# Substitutions in a minibinder against methyl-accepting chemotaxis protein 4

The starting design was a helical minibinder of 92 residues, modelled against methyl-accepting chemotaxis protein 4 from Candidatus Accumulibacter.

Target sequence: MYYLRKMALFLISQLLFMGLAFAQTHGTAAEAKALAEKAVAYVKSAGADKAFEEFSNRDPKWVDKDLYVFAVKTDGIVLAHGGNKALVGKSLIDMKDANGKLFIKEMSDLAKAKGNGWVDYLFTNPQTKKTEPKSSFVIAIPGSDGFLGVGIYK

Starting design: SRERLEKEFDKVIIQLRLQYPDFAPEFLEEAEKEFHHFIHHHDYHLLEPFVKKLQKLLEKLMKVGISPKEMERILEKMFKEFEKMLEAIERN

The predicted pose of the binder on its target:
Amino acid sequence: MYYLRKMALFLISQLLFMGLAFAQTHGTAAEAKALAEKAVAYVKSAGADKAFEEFSNRDPKWVDKDLYVFAVKTDGIVLAHGGNKALVGKSLIDMKDANGKLFIKEMSDLAKAKGNGWVDYLFTNPQTKKTEPKSSFVIAIPGSDGFLGVGIYK
Amino acid sequence: SRERLEKEFDKVIIQLRLQYPDFAPEFLEEAEKEFHHFIHHHDYHLLEPFVKKLQKLLEKLMKVGISPKEMERILEKMFKEFEKMLEAIERN
């Protein structure tokens, strides 16, 4: 009974959390592309382990306004995530947006076929707590089985 | 099966972490531990309705964009269903 009561308290805590939204300016497409390109160059120059740690820990070089860097293997395993570092090591390959789009798989496919590009999907805006149109610029990481990206809200 | 239900729950938690990064991270970690403990020590069929309701809640949150008031209503409903599950477990 103790364990199941804690799960009930988990659900109730949702109500208390809803009050923490505040306004923030959001990044542009040009800013997201520039940050993603800078991030790829840094993976090459500083090494993957250091770069991914900085991305996940939201080092000031890798965050701007609502922009952050995420990196994912082609099979969907998270290498780095500036949105929530608790995702590192988890698979996102089966994650669907509100329209049923497998947006991580689409990013992986795009990075493999073209090296880089934009992927459009629906995603929760952490500022508003609402599902909004989002687009990520993704780039294949040279010499690795993965890609990284930076997303914007439209 | 137990493995399938466990994977379905894990996907819900991953989706919550992905979509709602500021949402009660310590509670999510604890809830995850407690679910995995329960599913291996008790009749997992008791958790199947709970996982299905969590999946439907997440789908609604993602599709319609829920106001704080509507979120409150849905969570209260899930809490009541969860209490019914606790009562059923006490009889087993």

The binder's first helix laid I14, L18 and Q19 across a target patch that included L87, M95, F123 and T124. Its other helices gathered around the target's largely hydrophobic N-terminal helix. All structures and outcomes were computed rather than measured, with changes in binding taken from a structure prediction model's assessment of each interface.

## Q to E at position 19

Changing Q to E at position 19 was computed to be strongly unfavorable. In helix 1, the glutamine had rested against target F123 and hydrogen-bonded to the backbone and side chain of T124. A charge may have been hard to accommodate there in the starting design, but the variant could not be placed reliably, leaving the cause uncertain.

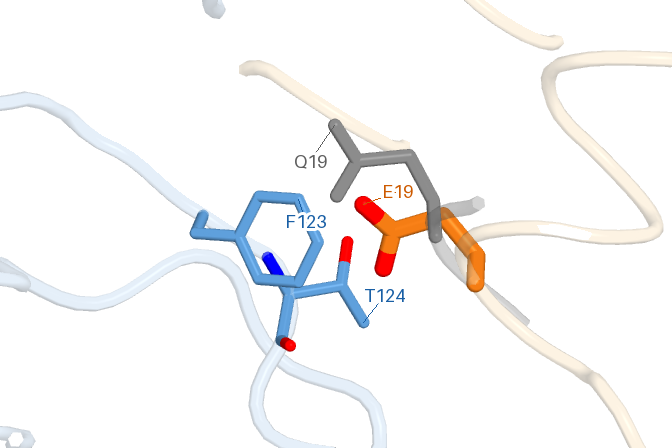
Q to E at position 19, overlaid on the earlier pose, with the old side chain gray, the new one orange, and target F123 and T124 blue. Dashes in these pictures mark polar contacts in a single prediction; only those that persist from model to model count as bonds in the text.

## E to P at position 34

The substitution of E to P at position 34 was computed to be highly unfavorable. The glutamate had leaned on target Y3, and no dependable arrangement emerged for the variant. Proline lacks the backbone hydrogen-bond donor that a helix uses, so it probably disturbed helix 2.

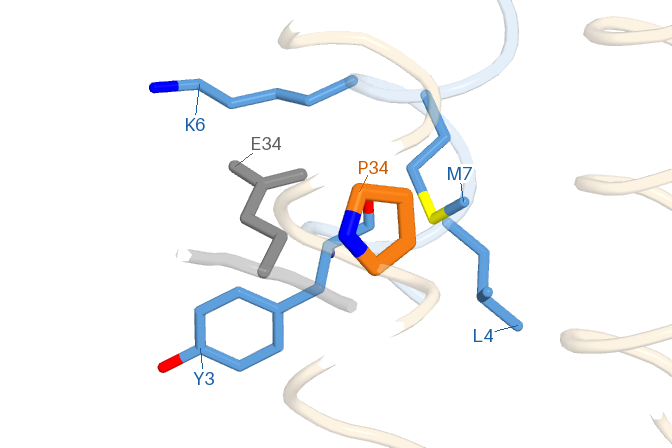
E to P at position 34, overlaid on the earlier pose beside target Y3, L4, K6 and M7.

## E to A at position 76

With E to A at position 76, the computed effect was strongly favorable, and the variant became the running best. The glutamate in helix 4 had no steady partner, and alanine only grazed target Q14. The binder shifted, however: its E32 formed a salt bridge with target K90, and its P68 met target K129 and K130, while the far end of helix 4 gave up contacts with target M1 and L4. A small, uncharged, helix-friendly residue may have allowed this new seating.

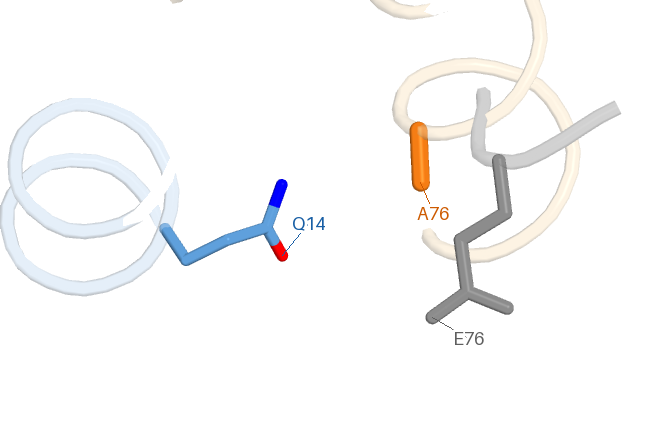
E to A at position 76 near target Q14, with the old binder overlaid on the new pose.

## R to Q at position 17

Changing R to Q at position 17 was computed to be favorable and was carried forward with A76. Both residues at this helix 1 position touched target L87 and made a backbone hydrogen bond to N84. Arginine had also held a positive charge near target K90, whereas glutamine hydrogen-bonded to that lysine. Relieving the repulsion plausibly outweighed the loss of a salt bridge between binder K11 and target D94.

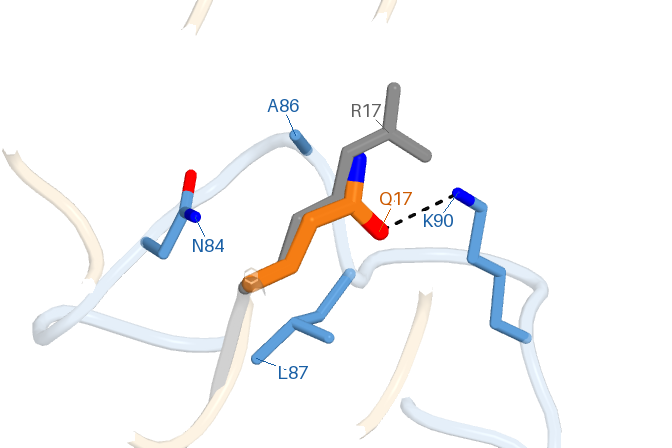
R to Q at position 17 among target N84, A86, L87 and K90.

## K to I at position 11 and P to W at position 68

Together, K to I at position 11 and P to W at position 68 were computed to be unfavorable. Isoleucine preserved the lysine's contact with target M95. Tryptophan retained target K129 but exchanged K130 for M18, and binder E72 lost its salt bridge to target K129. The bulky ring may have unsettled helix 4, although neither substitution was tested alone.

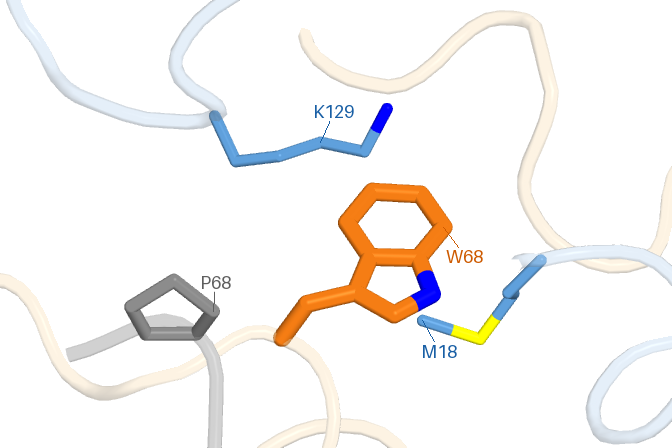
P to W at position 68 beside target M18 and K129, with the old binder overlaid on the new pose.

## A to G at position 31 and E to K at position 72

The variant combining A to G at position 31 with E to K at position 72 was computed to be unfavorable. In a shifted pose, glycine brushed the target's N-terminal helix, where alanine had made no steady contact. Lysine lay against target L15, and the former salt bridge to K129 was gone. Charge reversal, a more flexible helix 2, or both could have been responsible.

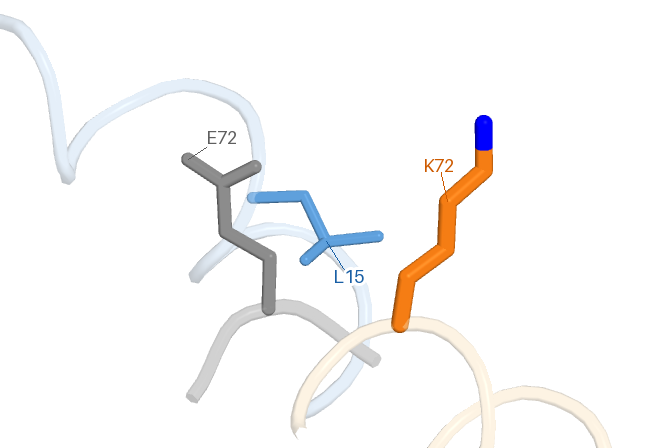
E to K at position 72 beside target L15, with the old binder overlaid on the new pose.

## E to Q at position 83

Changing E to Q at position 83 was computed to be essentially neutral, so the running best stood. This helix 4 glutamate had only skimmed target L4 and A8, and glutamine found no lasting partner. The charge apparently mattered little.

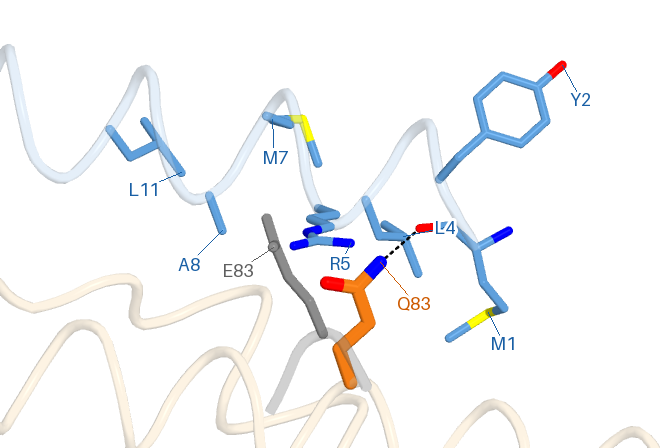
E to Q at position 83, with target residues including L4, R5 and A8.

## F to L at position 27

The substitution of F to L at position 27 was computed to be strongly unfavorable. From helix 2, phenylalanine had pressed against target M7, while leucine met F10 instead. The binder moved, separating its V64 from target A98 and its P68 from target K129 and K130. The broad aromatic ring may have helped set the whole binder's orientation.

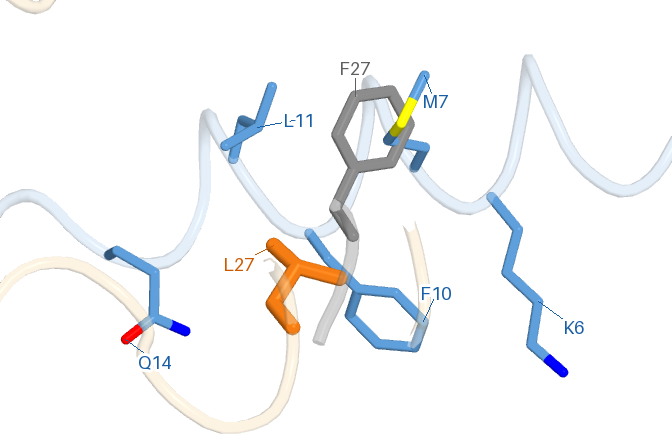
F to L at position 27 among target K6, M7, F10, L11 and Q14.

## Q to M at position 15

For Q to M at position 15, the computed result was unfavorable. Methionine preserved this helix 1 contact with target M95 but could not donate glutamine's hydrogen bond to the K96 backbone. That loss may have contributed to the accompanying shift, which removed contacts with target A98 and K130.

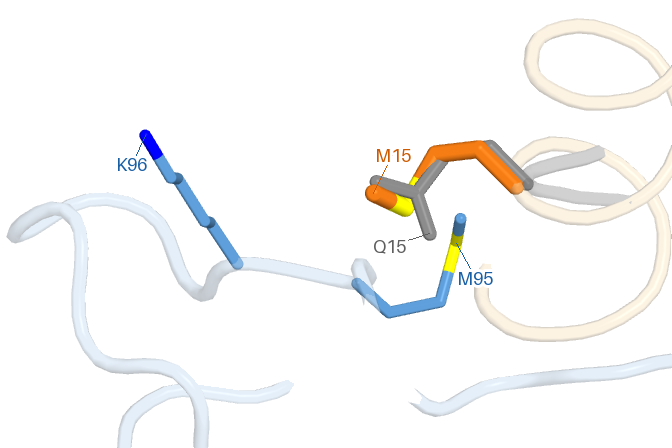
Q to M at position 15 beside target M95 and K96.

## V to Q at position 64

Changing V to Q at position 64 was computed to be unfavorable. The loop valine had nestled against target A98 and N99, whereas glutamine made no stable contact. As the pose changed, binder P68 left target K129 and K130. A compact nonpolar group seemed to suit this target loop better than a flexible amide.

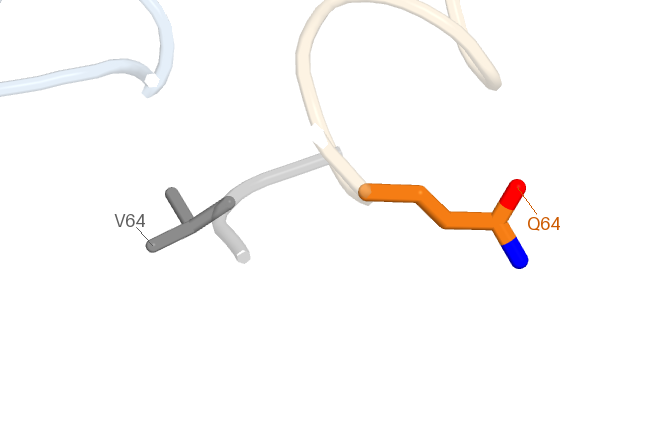
V to Q at position 64, with the old binder overlaid on the new pose and no target residue near enough to draw.

## F to M at position 27 and E to S at position 32

Pairing F to M at position 27 with E to S at position 32 was computed to be highly unfavorable. Methionine touched target K6 and F10 in place of M7, and serine gave up the salt bridge to target K90. New salt bridges formed elsewhere in the altered pose but apparently did not compensate. The two substitutions' effects could not be separated.

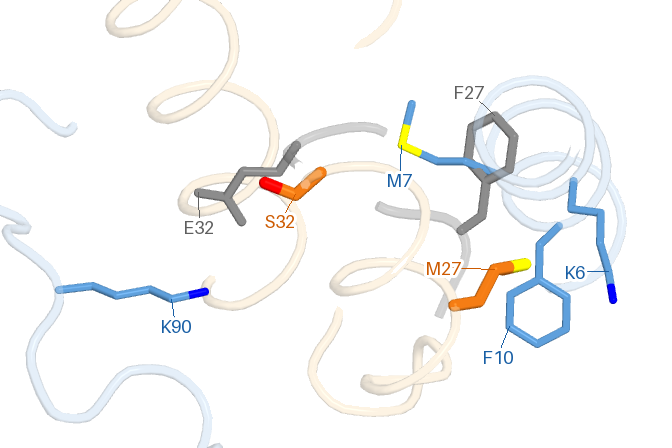
F to M at position 27 and E to S at position 32, with target K6, M7, F10 and K90.

## E to L at position 83

The computed effect of E to L at position 83 was unfavorable. Like glutamine before it, leucine lost the glutamate's faint contacts with target L4 and A8. This time the binder also shifted, losing contacts at target A98, K129 and K130. The local contacts did not explain the difference.

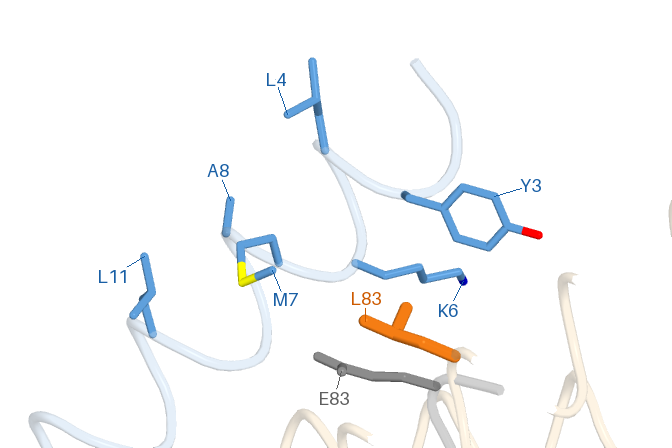
E to L at position 83, with target residues including L4, M7 and A8.

## F to N at position 27

Changing F to N at position 27 was computed to be strongly unfavorable. The small polar residue lost the packing against target M7 and scarcely reached Y3 and K6. Binder V64 and P68 again came away from their partners, consistent with a positioning role for the aromatic ring.

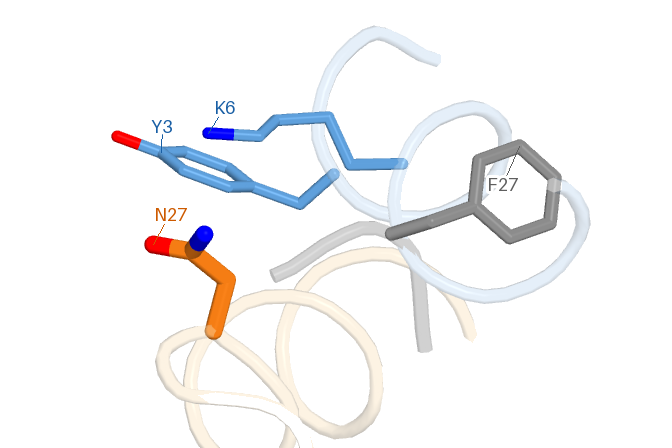
F to N at position 27 near target Y3 and K6, with the old binder overlaid on the new pose.

## E to A at position 72

The substitution of E to A at position 72 was computed to be unfavorable. Alanine settled against target L15 in a shifted pose, without the salt bridge to K129. Together with the earlier lysine variant, this suggested that glutamate helped hold helix 4 near the target's lysine pair.

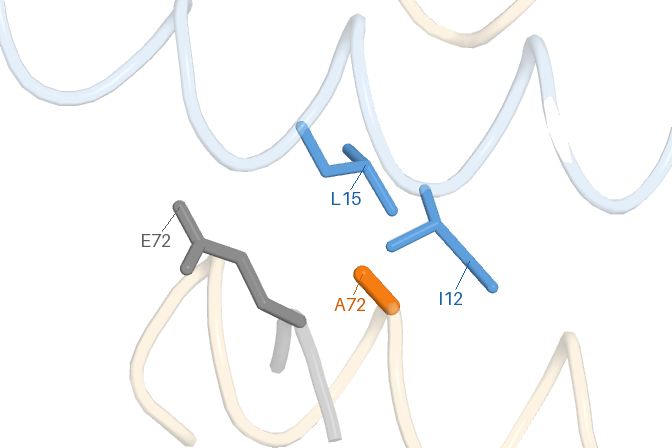
E to A at position 72 near target I12 and L15, with the old binder overlaid on the new pose.

## I to T at position 14 and F to L at position 27

Combined, I to T at position 14 and F to L at position 27 were computed to be strongly unfavorable. In helix 1, threonine kept isoleucine's contact with target K90 but lost M95, while leucine again traded target M7 for F10. Because the leucine substitution had been very costly alone, threonine's share remained unclear.

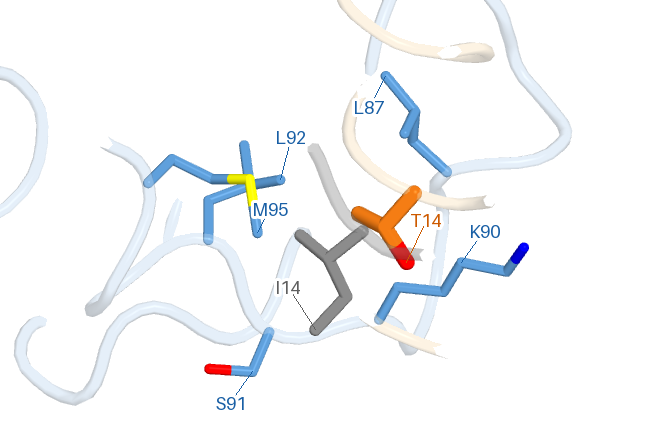
I to T at position 14 among target L87, K90, S91, L92 and M95.

## Q to E at position 19 and Y to F at position 20

Changing Q to E at position 19 along with Y to F at position 20 was computed to be favorable, giving a new running best. Glutamate retained the packing against target F123 and the hydrogen bonds to T124. In the adjoining loop, phenylalanine rested on target T124 as tyrosine had. Elsewhere, binder E30, M71 and F79 gained contacts with target Y2, T124 and F10, respectively, while the losses included binder Q15's hydrogen bond and E72's salt bridge.

The unchanged local contacts did not explain why E19 now fared so differently. Removing the neighboring hydroxyl, or the presence of A76 and Q17, may have made its charge acceptable.

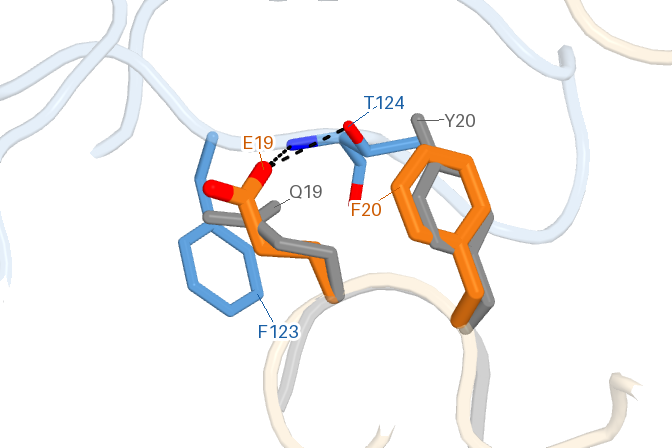
Q to E at position 19 and Y to F at position 20 beside target F123 and T124.

## The resulting design and the target's preferences

The best design overall carried Q17, E19, F20 and A76. It was computed to be far more favorable than the start, with a confidently predicted interface.

Final design: SRERLEKEFDKVIIQLQLEFPDFAPEFLEEAEKEFHHFIHHHDYHLLEPFVKKLQKLLEKLMKVGISPKEMERILAKMFKEFEKMLEAIERN

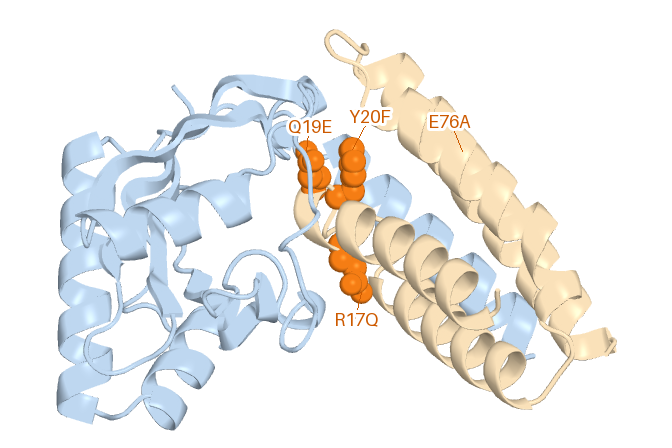
The whole final complex, with the target pale blue, the binder pale orange and the substituted side chains as orange spheres.

The predictions favored a first helix with hydrophobic I14 and L18 against target M95 and its surroundings, and a hydrogen-bonding side chain at position 19 facing target T124. Near target K90, they preferred neutral glutamine to arginine at position 17, with binder E32 supplying an opposite charge. They also favored aromatic F27 against the target's N-terminal helix, compact V64 beside target A98, and a small, uncharged residue at position 76. Binder P68 lay against target K129 and K130, and binder Q15 and E72 outperformed their replacements, although their polar contacts did not persist in the final model.

The predictions argued against proline at position 34, nonaromatic residues at position 27 and leucine at position 83. Glutamate at position 19 was favored only in company with the other retained substitutions, so its value had to be judged in context.